Target, a CRP-like cAMP-binding protein from Kaistiaceae (possibly a single domain of it): MDIFRALRALPLFEAFDEAELTTLAGLAKVRNFPSGAVLMSQGDFGTSMFVVTAGKARVTLHAPGGPKEIALLGPGEMAGEISLLTGATRTATVTAVGRLEAIEIDKATFGTIVAMRKPILERIAAVIEQRRAELGRVRQDAQAWRTGGFGYQELVAKMTQHYGR

Starting antibody Fv: VH: QVQLVESGAEVKKPGSSVKVSCKASGGTFNRLFISWVRQAPGRGLEWMGRFIAFLETANYAQNFPGRVTITADKSTSTVYMELRSLTSDDTAVYYCARSTDHFSLGVWGQGTMVTVSS VL: AIRMTQSPSTLSASVGDRVTITCRASQTIDKYLAWYQQKPGKAPKLLIYDADSLESGVPSRFSGSGSGTEFTLTISSLQPDDFATYYCQQDYNEIEWTFGQGTRLEIK

The site spanned a helix carrying R5, A6 and A9, and strands and loops that included V51 to R58, E69, L72 to G76 and V97 to R99. VH lay against the helix and the stretch around P75, while VL faced the charged K56, R58 and E69 and the loop at V97. Antibody residues are marked VH or VL and numbered sequentially along each chain; unmarked residues belong to the target. All structures and effects on binding were computational predictions, and none was measured.

## Variant 1

The mutations were VH L55->V / VL E94->W / VL I95->Y. VH L55 had rested on M1 and T53, VL E94 had lain against A54 and R99, and VL I95 had made no consistent contact.

The variant ranked better than the starting design and became the running best. VH V55 kept the leucine's partners. VL W94 covered A54, G55, K56 and P75, while VL Y95 took over A54 and R99. The aromatic rings in CDR-L3 probably helped by burying more of this surface, although no mutation was tested alone.

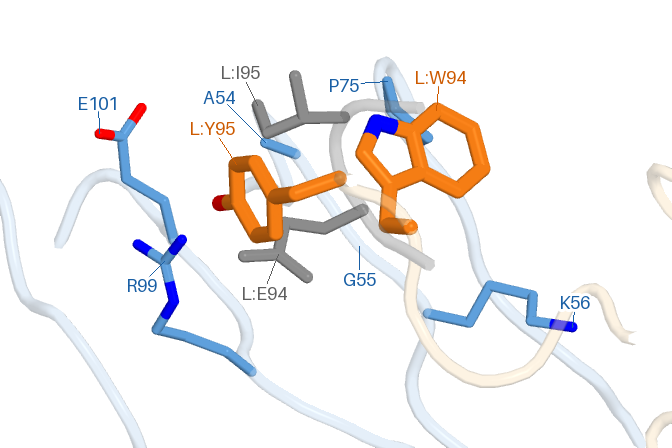
VL E94->W / VL I95->Y with A54, G55, K56, P75 and R99, showing old side chains in gray, new ones in orange and target residues in blue. In every panel, a dashed line is a polar contact in that particular model; some don't hold up in repeat predictions, and the text doesn't count them.

## Variant 2

In VL D30->L / VL Y32->L, leucines replaced an aspartate that formed a salt bridge with R58 and a tyrosine that hydrogen-bonded to R58 and packed against L72 and V97.

This pair was expected to reduce affinity and was not kept. VL L30 touched V97 and VL L32 touched L72, but neither could offer R58 a polar partner, which was the likely cost.

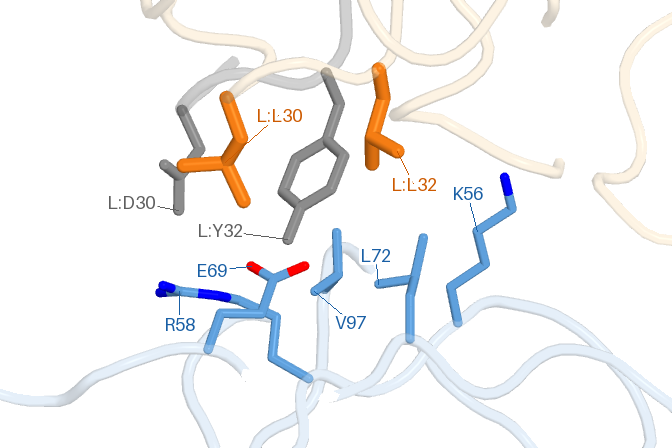
VL D30->L / VL Y32->L with R58, L72 and V97.

## Variant 3

VH F54->L altered a CDR-H2 residue that sat among A6, A9, L10, V51, P75 and G76.

It ranked worse than the running best. The leucine reached only G76, and neighbouring VH V55 left M1 and T53 for P75. A smaller, branched side chain apparently could not fill the hydrophobic space between helix and strand as the ring had.

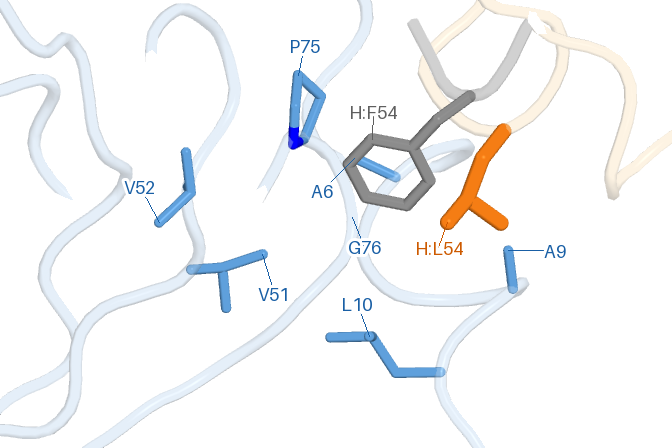
VH F54->L with A6, A9, L10, V51, P75 and G76.

## Variant 4

VH F54->Y / VL D30->F / VL Y32->H changed the ring in that same hydrophobic space, the aspartate paired with R58, and the tyrosine contacting R58, L72 and V97.

The variant ranked far worse and was discarded. No reliable binding geometry emerged, so new contacts could not be assigned. Burial of a hydroxyl at VH 54 and loss of the R58 salt bridge were both plausible penalties, but could not be separated.

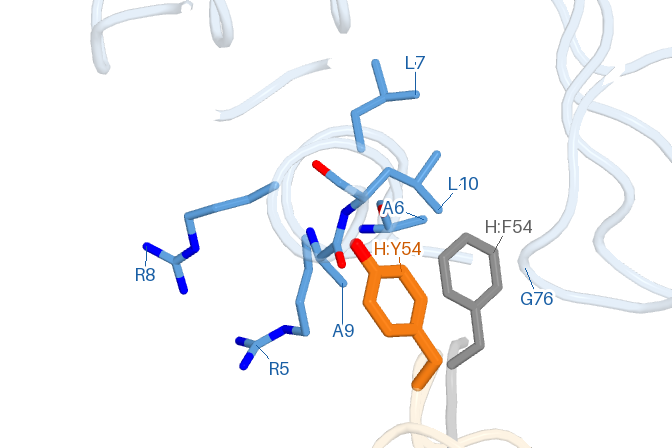
VH F54->Y laid onto the earlier design's pose, with A6, A9, L10 and G76.

## Variant 5

The mutations VL K31->Y / VL Y32->V replaced the lysine paired with E69 and the tyrosine that bridged R58, L72 and V97.

A large reduction in affinity was predicted, and the running best stood. VL Y31 hydrogen-bonded to R58 and E69 and leaned on R58, whereas VL V32 touched only K56. VH F103 also lost L72 and L73. The new hydrogen bonds seemingly did not make up for the lost charge pair and the weaker packing around L72.

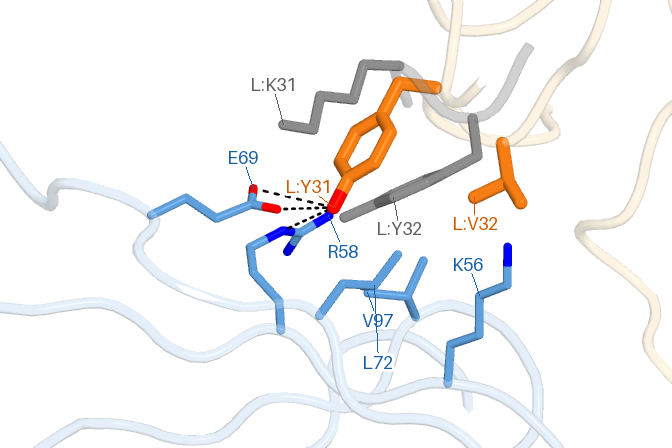
VL K31->Y / VL Y32->V with K56, R58, E69, L72 and V97.

## Variant 6

VH E56->R reversed the charge of a residue that formed a salt bridge with R5.

The ranking was essentially unchanged, and the glutamate stayed. The arginine packed against R5 despite their like charges. This suggested that the salt bridge contributed little, as is common where water screens charges at the rim of an interface.

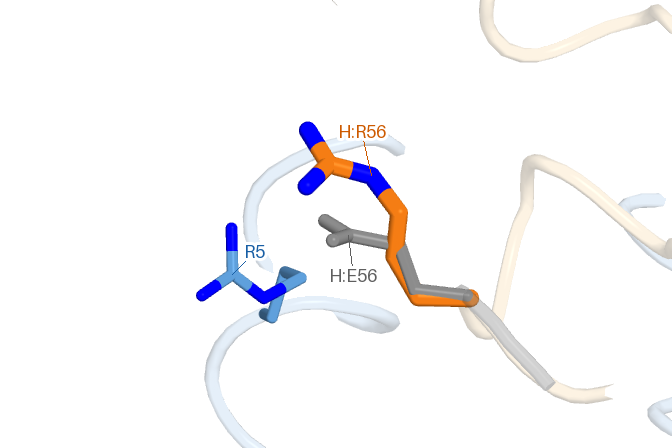
VH E56->R with R5.

## Variant 7

VH E56->D / VL D30->E / VL Y32->A exchanged the acids paired with R5 and R58, respectively, and removed the ring that contacted R58, L72 and V97.

The combination ranked worse and was dropped. Both acids kept their salt bridges, but VL A32 merely grazed K56, and VL K31 lost its pairing with E69. The missing tyrosine was the likeliest cause, though it was not isolated.

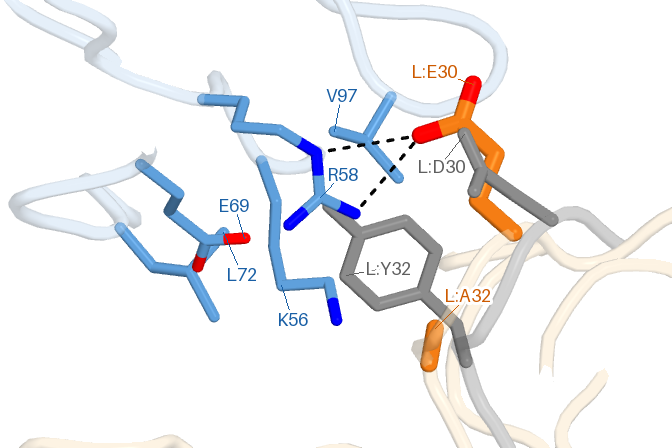
VL D30->E / VL Y32->A with K56, R58, E69, L72 and V97.

## Variant 8

Before the mutations VH N30->F / VL D91->I, the asparagine had only brushed A9, while the aspartate had held K56 through a salt bridge and a backbone hydrogen bond.

The variant was expected to reduce affinity and was not adopted. VH F30 packed against A9, and VL I91 preserved the backbone bond but not the salt bridge. Leaving K56 without its countercharge probably outweighed the added packing.

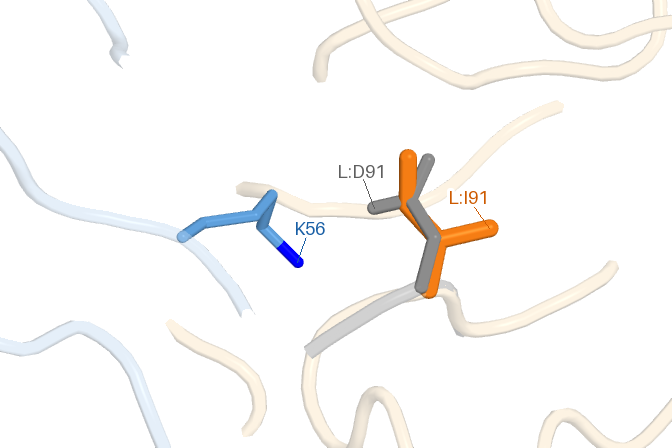
VL D91->I with K56.

## Variant 9

VL Y92->G / VL Y95->L replaced two CDR-L3 tyrosines. The first had hydrogen-bonded to S35 and covered V97 and G98; the second had lain on A54 and R99.

This variant ranked far worse and was set aside, with no dependable placement on the target. Both rings may have been needed to seat the loop, and glycine could also have made it more flexible.

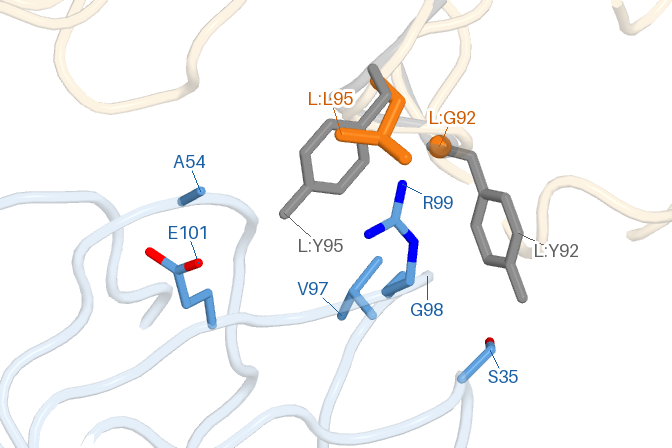
VL Y92->G / VL Y95->L laid onto the earlier design's pose, with S35, A54, V97, G98 and R99.

## Variant 10

VL D91->Y / VL Y95->H changed the acidic partner of K56 and the ring resting on A54 and R99.

The ranking was far worse, so neither mutation was kept. The modelled complex was too uncertain for contacts to be read. A bulky neutral residue beside K56 and a smaller, more polar ring at VL 95 could each have been responsible.

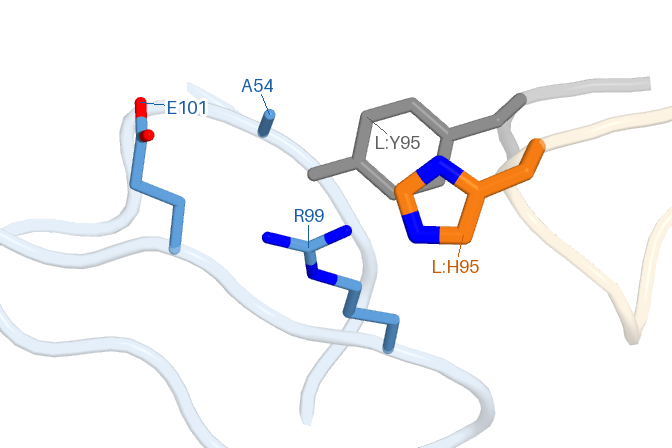
VL Y95->H with A54, R99 and E101.

## Variant 11

In VL E55->S / VL Y92->F, the CDR-L2 glutamate had no lasting contact with the target, while the tyrosine had engaged S35, V97 and G98.

The pair was expected to enhance affinity and became the running best. VL F92 stayed on V97 and G98 without the hydrogen bond to S35, and VL S55 remained out of contact. The hydroxyl thus appeared dispensable. The contacts did not explain the gain, which could have come from either mutation.

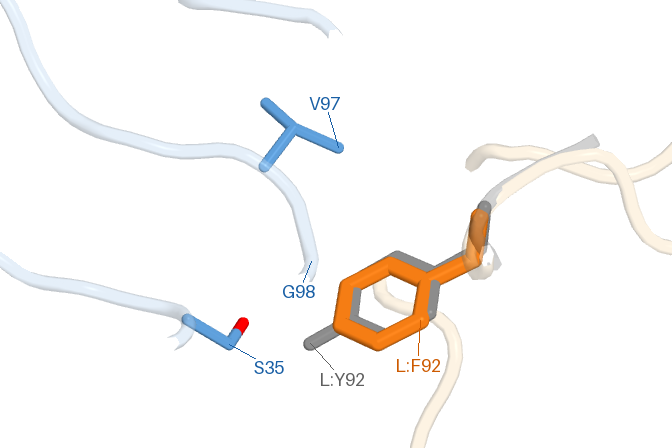
VL Y92->F with S35, V97 and G98.

## Variant 12

VH F33->L / VH I52->P altered two residues that both packed against P75.

The variant ranked about level with the running best and was not carried forward. VH P52 still touched P75, but VH L33 made no stable contact, and VL W94 lost K56. The surroundings of P75 seemed to tolerate smaller side chains, although opposing effects may have cancelled.

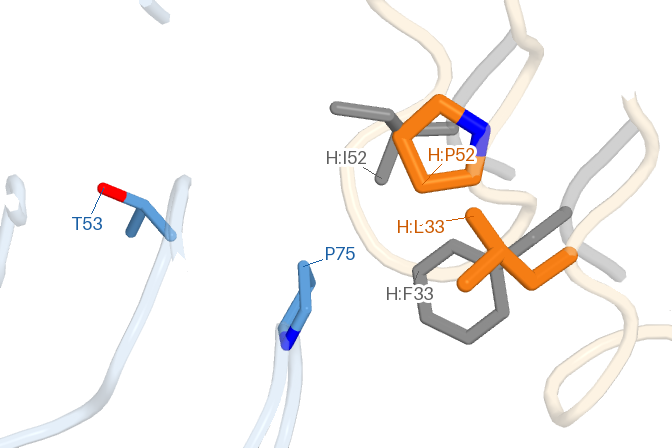
VH F33->L / VH I52->P with T53 and P75.

## Variant 13

VH F33->I changed the CDR-H1 ring on P75, this time alone.

It ranked better and became the running best. The isoleucine kept contact with P75, which the leucine of variant 12 had not, and VH H102 now packed against L72. A compact, β-branched side chain may have maintained the P75 contact while letting CDR-H3 settle closer to the target.

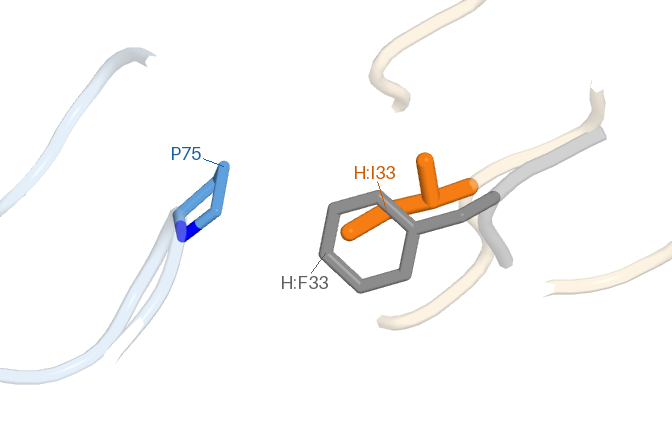
VH F33->I with P75.

## Variant 14

VH V55->L / VL F92->Y / VL W94->Y restored two starting residues and shrank the tryptophan. The valine had touched M1 and T53, the phenylalanine V97 and G98, and the tryptophan A54, G55, K56 and P75.

These mutations were expected to reduce affinity greatly and were rejected. VH L55 traded M1 for A6, VL Y92 regained the S35 hydrogen bond, and VL Y94 no longer reached K56. VH F54 also lost V51, and VH H102 lost L72. Several small losses of fit may have added up, with no single mutation identifiable as the cause.

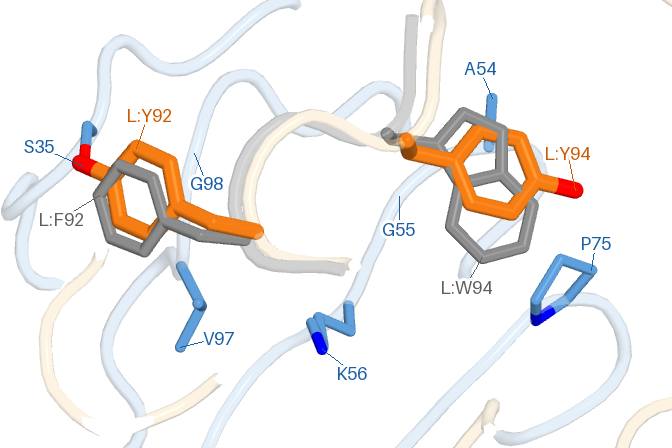
VL F92->Y / VL W94->Y with S35, A54, G55, K56, P75, V97 and G98.

## Variant 15

VL Y32->K / VL Y95->T replaced the rings lying on L72 and V97 and on A54 and R99, respectively.

The variant ranked far worse than the running best. The antibody shifted on the target: VL K32 had no persistent partner, while VL T95 hydrogen-bonded to the T23 backbone and touched G26 and L27. The VL K31 salt bridge with E69 was also lost. The two rings had probably helped hold VL in place, and a lysine near K56 and R58 may have added repulsion.

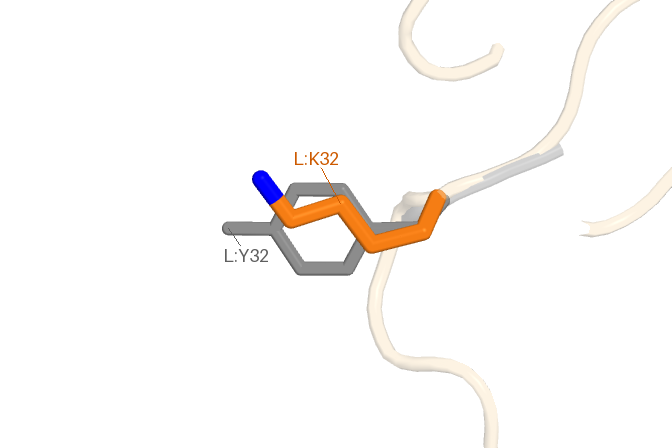
VL Y32->K, with the old binder laid onto the new pose and no target residue close enough to be drawn.

## What the predictions favored

The best design overall was variant 13, which carried VH F33->I / VH L55->V / VL E55->S / VL Y92->F / VL E94->W / VL I95->Y. It ranked far better than the starting design, and its interface was predicted with confidence.

Its sequence was: VH: QVQLVESGAEVKKPGSSVKVSCKASGGTFNRLIISWVRQAPGRGLEWMGRFIAFVETANYAQNFPGRVTITADKSTSTVYMELRSLTSDDTAVYYCARSTDHFSLGVWGQGTMVTVSS VL: AIRMTQSPSTLSASVGDRVTITCRASQTIDKYLAWYQQKPGKAPKLLIYDADSLSSGVPSRFSGSGSGTEFTLTISSLQPDDFATYYCQQDFNWYEWTFGQGTRLEIK

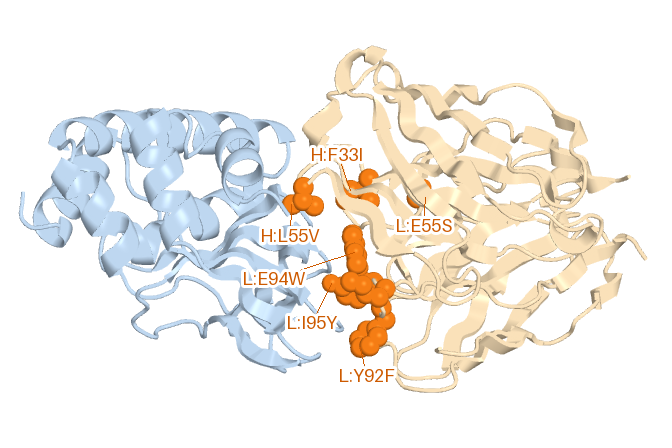
The whole final complex, with the target in pale blue, the binder in pale orange and side chains that differ from the start as orange spheres.

The predictions favored aromatic side chains over the target's nonpolar surfaces. The clearest case was phenylalanine at VH 54, between the A6 to L10 stretch and V51, P75 and G76. Evidence from combined mutations supported tyrosine at VL 32 on L72 and V97, phenylalanine at VL 92 on V97 and G98, tryptophan at VL 94 across A54 to K56 and P75, and tyrosine at VL 95 on A54 and R99. VH F103 covered K56 and L72 to G74 but was never varied. Compact branched residues suited the flanks of VH F54: isoleucine at VH 33 on P75 and, less certainly, valine at VH 55 on M1 and T53.

The favored designs also kept complementary charges, with VL D91 on K56, VL D30 on R58 and VL K31 on E69, whereas the salt bridge to R5 and the hydrogen bond to S35 appeared optional. The changes to avoid were shrinking the rings at VH 54 and VL 32, 94 and 95, removing the ring at VL 92, and neutralizing those VL charges, although only the VH 54 substitution was tested on its own.